An antibody against a charged helical surface of a DUF1330 protein

This site on a DUF1330 domain-containing protein from Actinomycetes is largely helical, with acidic and basic side chains interspersed among small nonpolar patches. An antibody covering it must replace the water around those charges with suitable partners while fitting the surface between them. All structures and binding effects described here are computed, and none has been measured.

The target sequence: MHELADKNKYVAFLFMKISPEYFALGREGIHEVSAGHAREMGKYAKQLTHVVCSGVDARYDQVTMVEADSLEEIHAAATDFRMGAKARYIEIVDIVVGMKAPPRGLAKRA

The starting antibody Fv: VH: QVQLVQSGAEVKKPGASVKVSCKAFGYTFIRHYLHWVRQAPGQGLEWVGWISPGSGRPRYAQKFQGRVTMTRDTSISTAYMELSRLRSDDTAVYYCAREVSTSYSYFDSWGQGTMVTVSS VL: DIQMTQSPSSVSASVGDRVTIACQASQYIGDNLNWYQQRPGKAPQLLIYAADKLQSGVPSRFSGSGSGTDFTLTINSLQPEDFATYYCQQLSAKSSTFGGGTKLEIK

Backbone model:
């Protein structure tokens, strides 16, 4: 079980835009949408980090980094999100996916 | 006015398969995970698995892995659970239940149940 | 797998009594614990979610408490319609487990 979980880890960067309707929800509504989004992602993947880009990057408002055991799980997470109720507030506009690169041996080289 | 309406009772012989349906009303079908839960006569509730109506991807309890298949048809807002290689201890009422996932997750609506009887 | 142990398996009580039902998880589940009521011949209905939050329309005589592994459902003044079977449920992102149930009978 543990060995299988470590073997072909995939990492996806979900690039998102936030709609004006999201901010109209008020504090409680924003919390419910963001918490629900996190629970949906948890069905398939582990969230590694979440960053706010608004005011720094013109293309995206948020980026979420997730880790999953398969590409199929990343696809399912994105599909559920795009087809779900929360898509009216948060849109995935780009996805970058890959596998962790092997560690570089900087200490060994030096 | 959320309502889940299930297919009618089934009588099956050991070794056969059964497919139970669950039709959703009063909400946007693809926005909520659906779970299947069974209850043998006089027994407690047993979780079978869930399906995402959006992606169609299911997850099954380990006990049912390899015998259960969950699917859905979004055009008619209907989920299905098929259980194969039936045996007498599969005799139970099978429920579908809608998950609400906000800050917390829970089942806020249940189907009426479908009795599946497996007897020779 | 997380096991949910519910006690007692049955309890007899009179209208007006206070009844307490316990539920224990085999590992830490935080407040991811729900309570359902099932009347004979009917589907379960949600009473309590997130350990202590009352579902809309549920009478205030029902309350839930606990966190982590130990949880309690309390009915403060039993009414005739409360005689049913009660189930706790842990519901994680990926899976769910129910307790064995507690049958509440009128005496």
């Amino acid at each position: 079980m543990h060995e299988l979980a470590d073997k072909n880890k995939y990492v996806a960067f979900l690039f998102m835009k936030i709609s004006p309707e999201y901010f109209a929800l008020g504090r409680e509504g924003i919390h419910e949408v963001s918490a629900g989004h996190a629970r949906e992602m948890g069905k398939y993947a582990k969230q590694l980090t979440h960053v706010v880009c608004s005011g720094v990057d013109a293309r995206y408002d948020q980026v979420t980094m997730v880790e999953a055991d398969s590409l199929e799980e990343i696809h399912a997470a994105a599909t559920d999100f795009r087809m779900g109720a929360k898509a009216r507030y948060i849109e995935i506009v780009d996805i970058v996916v890959g596998m962790k690169a092997p560690p570089r041996g900087l200490a060994k080289r030096a | 006015q959320v309502q889940l309406v299930q297919s009618g009772a089934e009588v099956k012989k050991p070794g056969a398969s059964v497919k139970v349906s669950c039709k959703a009303f009063g909400y946007t079908f693809i926005r909520h995970y659906l779970h299947w839960v069974r209850q043998a006569p006089g027994q407690g509730l047993e979780w079978v698995g869930w399906i995402s109506p959006g992606s169609g991807r299911p997850r099954y309890a380990q006990k049912f892995q390899g015998r259960v298949t969950m699917t859905r048809d979004t055009s008619i807002s209907t989920a299905y659970m098929e259980l194969s290689r039936l045996r007498s201890d599969d005799t139970a009422v099978y429920y579908c239940a809608r998950e609400v996932s906000t800050s917390y997750s829970y089942f806020d609506s249940w189907g009426q149940g479908t009795m599946v009887t497996v007897s020779s | 797998d997380i096991q949910m142990t519910q006690s007692p398996s049955s309890v007899s009580a009179s209208v007006g009594d206070r009844v307490t039902i316990a539920c224990q998880a085999s590992q830490y589940i935080g407040d991811n614990l729900n309570w359902y009521q099932q009347r004979p011949g009917k589907a379960p209905q949600l009473l309590i979610y997130a350990a202590d939050k009352l579902q809309s329309g549920v009478p205030s005589r029902f309350s839930g408490s606990g966190s982590g592994t130990d949880f309690t459902l309390t009915i403060n003044s039993l009414q005739p319609e409360d005689f049913a079977t009660y189930y706790c449920q842990q519901l994680s992102a990926k899976s769910s487990t129910f307790g064995g149930g507690t049958k509440l009978e009128i005496k």

HC and LC mark the antibody's heavy and light chains, and residues without either label belong to the target. Numbering runs sequentially along each chain.

At the start, HC Tyr33, HC Ser52 and HC Ser55 hydrogen-bond to Asp80. HC Trp50 lies against Lys43 and Tyr44, and HC Glu99 forms a salt bridge with Lys43. Each mutant is built on and compared with the best design so far, initially this one.

The first mutant combines HC R59E and HC Y104L. HC Arg59 forms a salt bridge with Glu73 and hydrogen-bonds to the Lys43 backbone, while HC Tyr104 only grazes Arg39. Predicted affinity decreases sharply, and no reliable binding pose emerges. Charge reversal beside Glu73 is a plausible cause, though this pair alone cannot establish it.

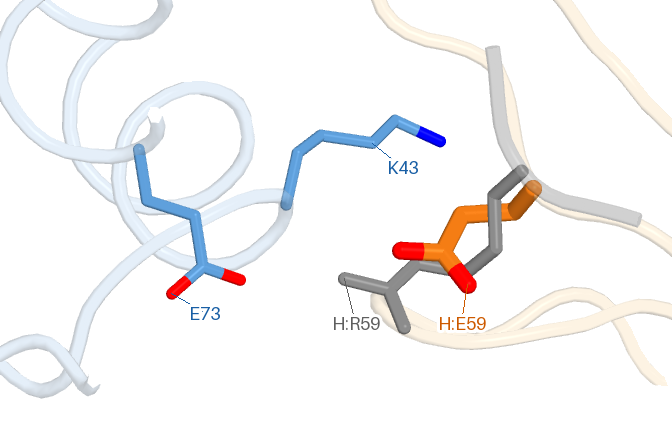
HC R59E overlaid on the starting pose near Lys43 and Glu73, with the old side chain gray, the new one orange and target residues blue. Each close-up shows one of several predicted models, with close polar atoms joined by dashes; a bond that most other predictions lack is treated as absent in the text.

HC S52Y and HC G54L both alter CDR-H2, where the serine bonds to Asp80 and the glycine brushes Thr79, Asp80 and Met83. The mutant falls far behind in the prediction. Its placement is uncertain, but the larger side chains may crowd a loop that runs close to the helix.

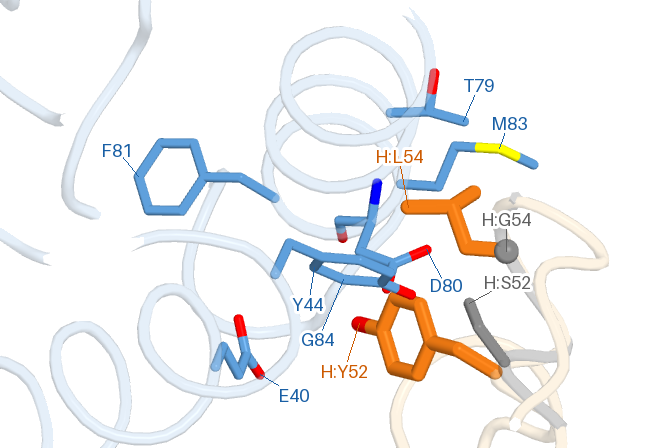
HC S52Y and HC G54L on the starting pose, with Thr79, Asp80 and Met83.

HC S52V changes that Asp80-bonded serine alone. It is computed to be strongly unfavorable, with no dependable pose. Valine removes the hydroxyl and adds a branch, so either lost hydrogen bonding or crowding could be responsible.

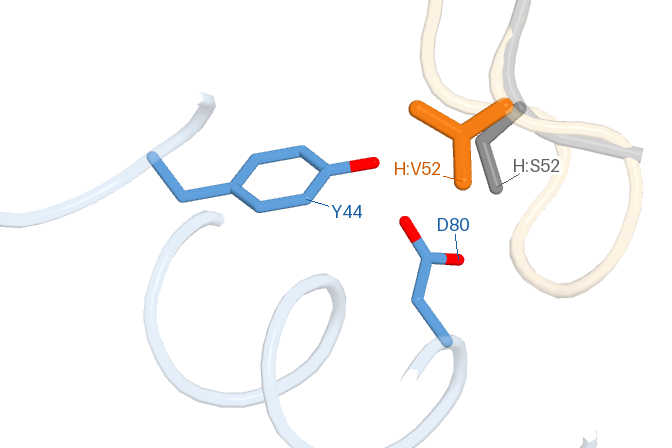
HC S52V on the starting pose, beside Tyr44 and Asp80.

In CDR-H3, HC S101R replaces a serine in faint contact with Gly36, Arg39 and Lys86. This mutant is predicted to bind much worse and cannot be placed with confidence. A long cation probably sits poorly between Arg39 and Lys86.

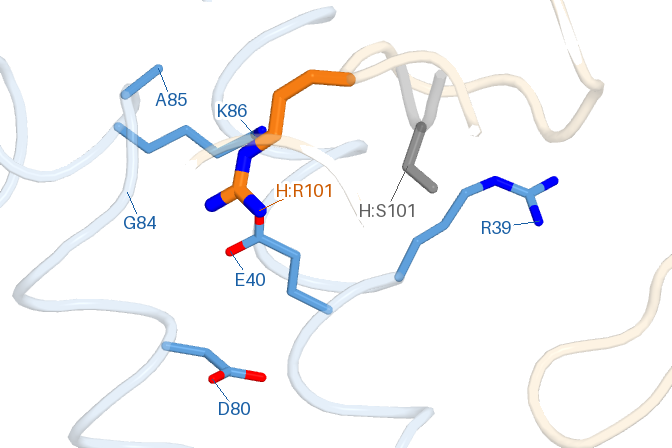
HC S101R on the starting pose, among Arg39, Glu40 and Lys86.

HC W50R comes with HC S103G. The tryptophan rests on Lys43 and Tyr44, and the serine's backbone hydrogen-bonds to Arg39. Together they underperform badly in silico, leaving the complex ill defined. Arginine could repel Lys43 and glycine could loosen CDR-H3, but their effects are not separated.

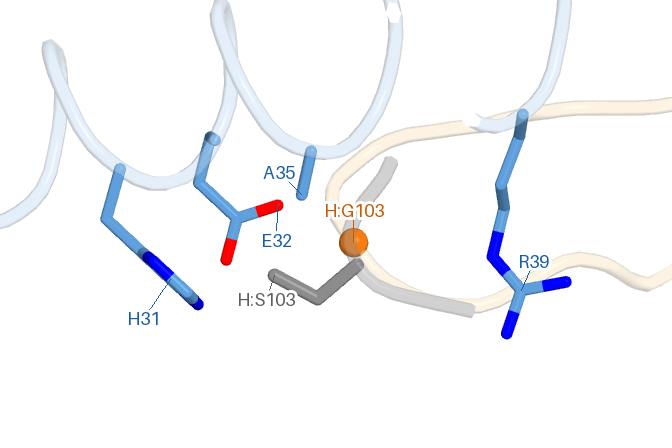
HC S103G on the starting pose, near Glu32, Ala35 and Arg39.

HC R57P and LC K94P put a proline in each chain. HC Arg57 lies across Tyr44, Glu73 and Ala76, and LC Lys94 leans on Lys43. Predicted affinity drops steeply, without a credible pose. Either proline might distort its loop as well as removing a long packing side chain.

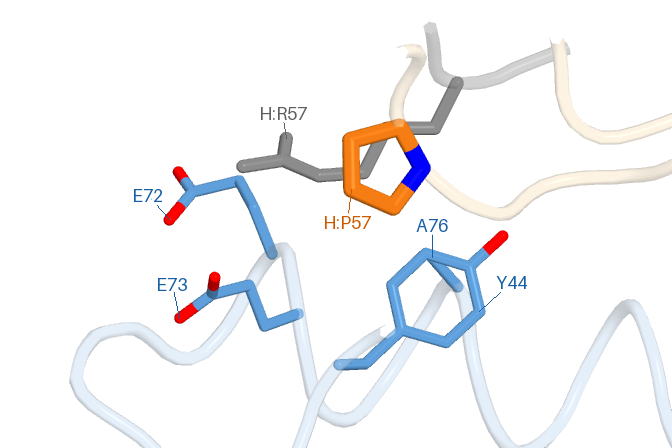
HC R57P on the starting pose, facing Tyr44, Glu73 and Ala76.

With HC W50L, the ring covering Lys43 and Tyr44 gives way to a smaller aliphatic group. The mutant comes out far behind in the prediction, its pose unresolved. Hydrophobicity alone seems insufficient here, and the broad indole face is probably what fits.

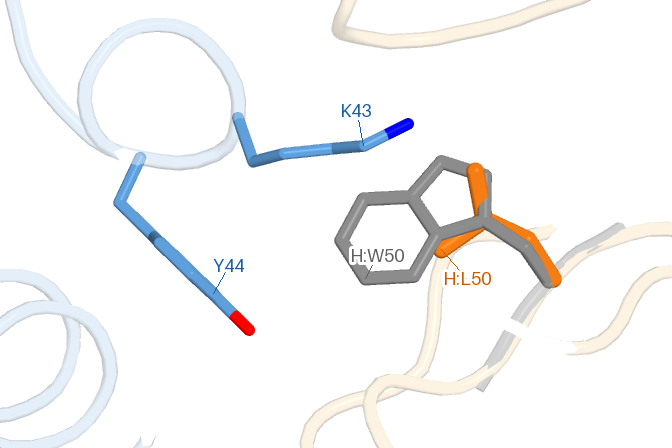
HC W50L on the starting pose, against Lys43 and Tyr44.

LC K94E reverses the charge of the CDR-L3 lysine resting against Lys43. The change is computed to be highly unfavorable, and no trustworthy pose results. That contact does not explain the loss, since an acid might be expected to attract Lys43.

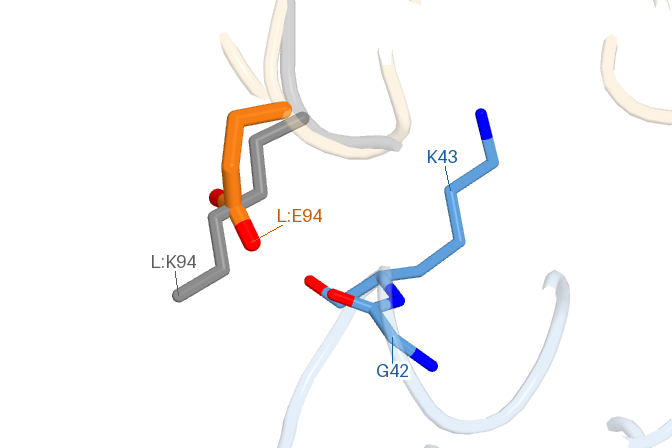
LC K94E on the starting pose, next to Gly42 and Lys43.

The next mutant pairs HC R31F, at an arginine covering Gly84 and Ala85, with HC S52T, at the serine bonded to Asp80. It is predicted to bind far worse, with no settled placement. Threonine keeps a hydroxyl but branches like valine, which would fit a shortage of room, although the phenylalanine may also be responsible.

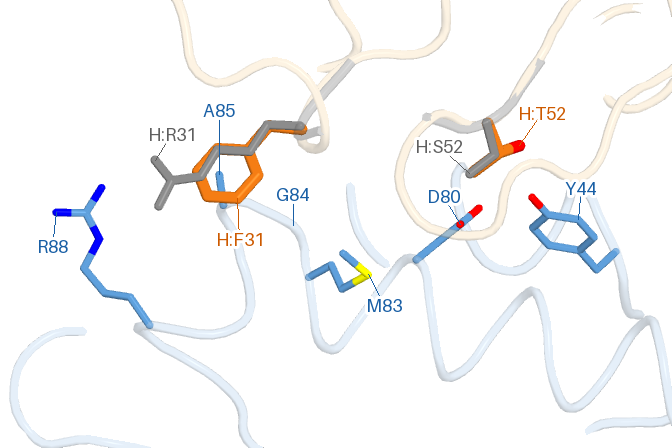
HC R31F and HC S52T on the starting pose, with Asp80, Gly84 and Ala85.

HC G54S and HC S103A alter the glycine skirting Thr79, Asp80 and Met83 and the serine whose backbone bonds to Arg39. Predicted affinity increases, and both mutations are carried forward. HC Ser54 now hydrogen-bonds to Asp80 and packs against Met83, while HC Ala103 keeps the backbone bond. The added hydroxyl at Asp80 is an attractive explanation, but neither mutation is tested alone.

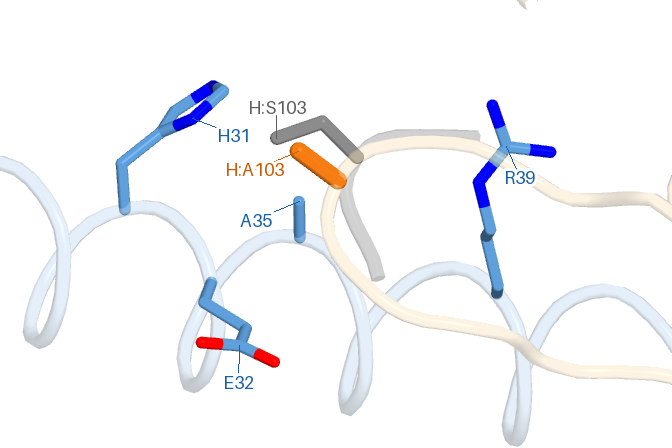
HC S103A beside His31, Glu32, Ala35 and Arg39.

HC R57F replaces the arginine spanning Tyr44, Glu73 and Ala76, which in this design also forms a salt bridge with Glu73. The mutant outperforms in silico and becomes the best design so far. The ring covers the same residues and reaches Glu72. Its packing apparently outweighs losing both the salt bridge and a hydrogen bond from HC Ser55 to Tyr44.

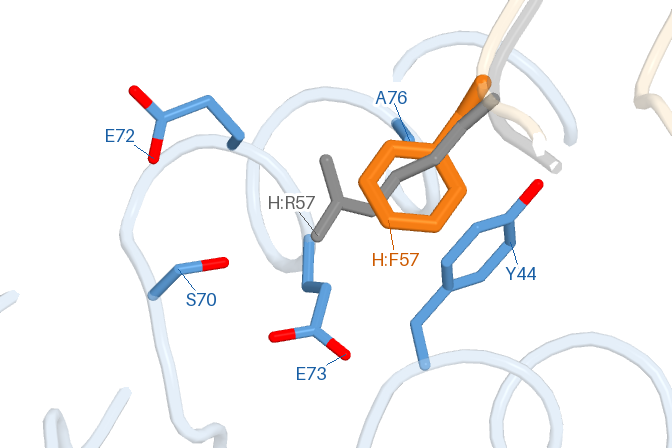
HC R57F against Tyr44, Glu72, Glu73 and Ala76.

HC F57K exchanges that ring over Tyr44, Glu72, Glu73 and Ala76 for a flexible cation. Predicted affinity decreases, so phenylalanine stays. Lysine loses the Glu73 contact, although HC Ser55 regains its bond to Tyr44. This patch seems to prefer a flat nonpolar face to a positive charge.

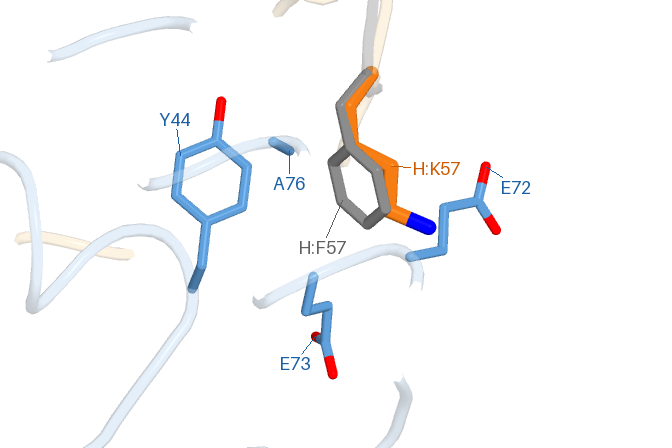
HC F57K with Tyr44, Glu72, Glu73 and Ala76.

HC H35D and LC K94S change residues that here only brush Lys43, the lysine also skimming Gly42. The pair comes out behind in the prediction and is dropped. HC Asp35 makes no stable target contact, and LC Ser94 just reaches Lys43. HC Tyr33 gains contact with Glu40, but CDR-H3 loses backbone bonds to Lys86 and Gly36 and its packing against Glu32. That suggests an indirect shift of the loop, which either mutation could cause.

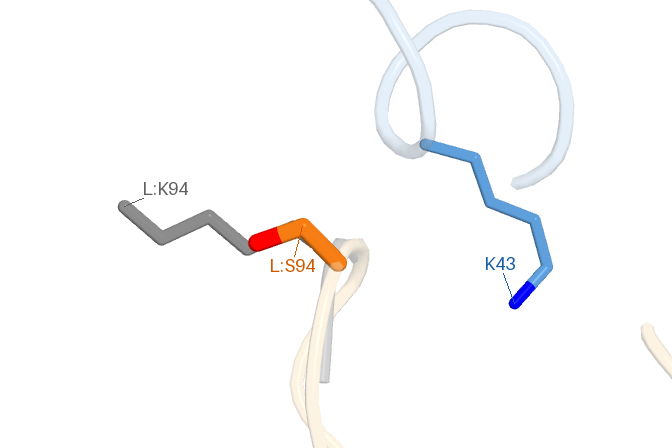
LC K94S beside Lys43.

HC W50E and HC S55R replace the tryptophan on Lys43 and Tyr44 and a serine that nestles against Ala76 and Thr79, bonding to Asp80 through both backbone and hydroxyl. The combination is computed to be very unfavorable and yields no convincing pose. Lost aromatic packing and disruption around Asp80 are both plausible causes.

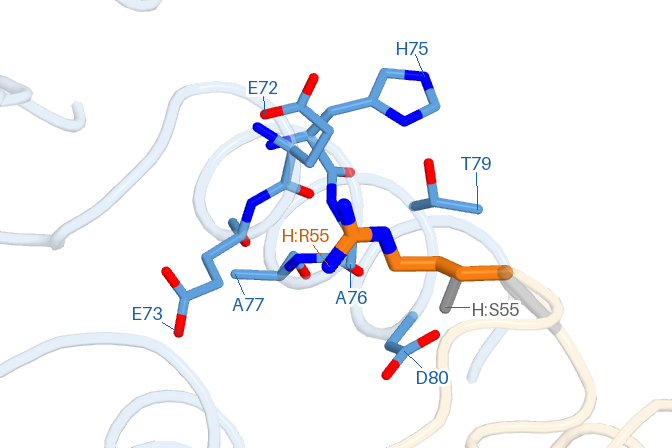
HC S55R on the earlier design's pose, near Ala76, Thr79 and Asp80.

HC Y104L now appears alone, at a tyrosine marginally touching His31 and Arg39. Predicted affinity is essentially unchanged, and tyrosine is retained. Leucine still grazes Arg39, against which HC Ser105 now packs. This tolerance points to HC R59E as the likely problem in the first mutant, although the background differs.

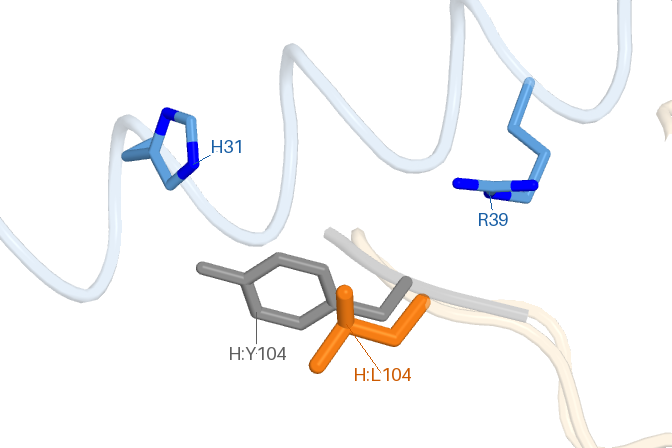
HC Y104L near His31 and Arg39.

HC S101I changes a serine whose backbone now hydrogen-bonds to Lys86. The mutant is predicted to bind better and is carried forward. Isoleucine keeps that bond and adds packing against Gly36, Arg39 and Glu40, while HC Ala103 loses contact with Glu32. It probably exploits the nonpolar stems of the charged side chains, which suggests that arginine's difficulty here is its charge or length.

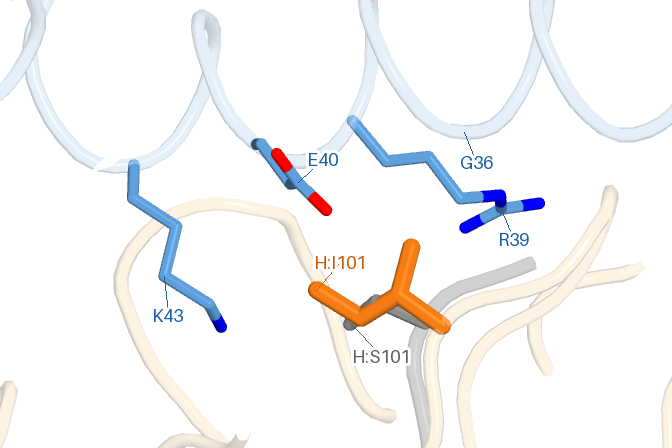
HC S101I against Gly36, Arg39 and Glu40.

LC K94R swaps cations at a position now packed against Lys43 and Tyr44. The two designs come out about level in the prediction, and lysine stays. Arginine preserves the packing and hydrogen-bonds to the backbone of Gly42 and Tyr44, while LC Ala93 gains packing against Lys43. The new bonds may merely repay the cost of displacing water.

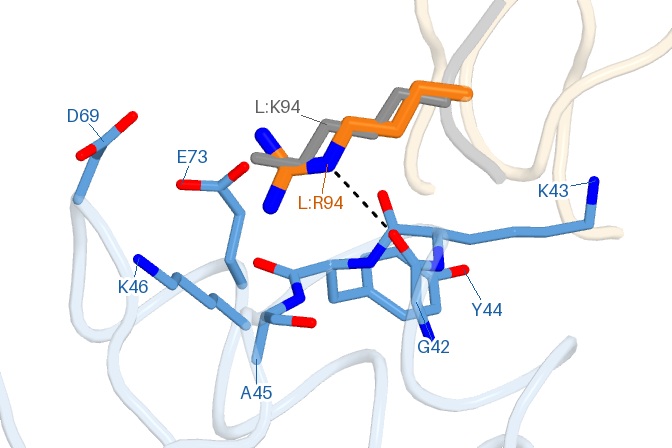
LC K94R with Gly42, Lys43 and Tyr44.

The best design overall carries HC G54S, HC R57F, HC S101I and HC S103A. It is predicted to bind far better than the start, with a confidently modelled interface.

Its sequence: VH: QVQLVQSGAEVKKPGASVKVSCKAFGYTFIRHYLHWVRQAPGQGLEWVGWISPSSGFPRYAQKFQGRVTMTRDTSISTAYMELSRLRSDDTAVYYCAREVITAYSYFDSWGQGTMVTVSS VL: DIQMTQSPSSVSASVGDRVTIACQASQYIGDNLNWYQQRPGKAPQLLIYAADKLQSGVPSRFSGSGSGTDFTLTINSLQPEDFATYYCQQLSAKSSTFGGGTKLEIK

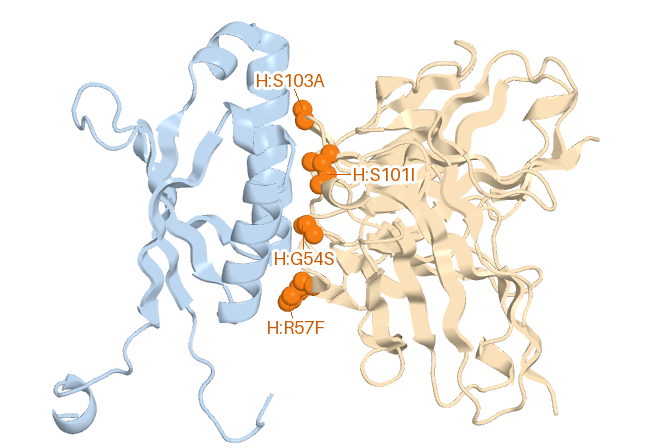
The final complex, with the target pale blue, the antibody pale orange and side chains that differ from the start as orange spheres.

The predictions favor a binder that surrounds Asp80 with hydroxyls, from HC Tyr33 and the compact HC Ser52, HC Ser54 and HC Ser55. They favor aromatic faces at HC Trp50, over Lys43 and Tyr44, and at HC Phe57, over Tyr44 and Ala76, along with a branched aliphatic group at HC Ile101 beside Gly36. The modelled interface also pairs HC Arg59 with Glu73 and HC Glu99, never varied here, with Lys43. CDR-H3 contributes backbone hydrogen bonds, while LC position 94 accepts lysine or arginine and HC position 104 tyrosine or leucine.

The same predictions argue against branching or bulk at HC position 52, giving up the ring at HC position 50 or 57, arginine at HC position 101, and an acid at LC position 94 or, probably, HC position 59. Prolines in the contact loops and large residues at HC positions 54 and 55 are suspect too, though they appear only in paired mutations. Charged as this surface is, the computed gains come with neutral side chains that fit it closely.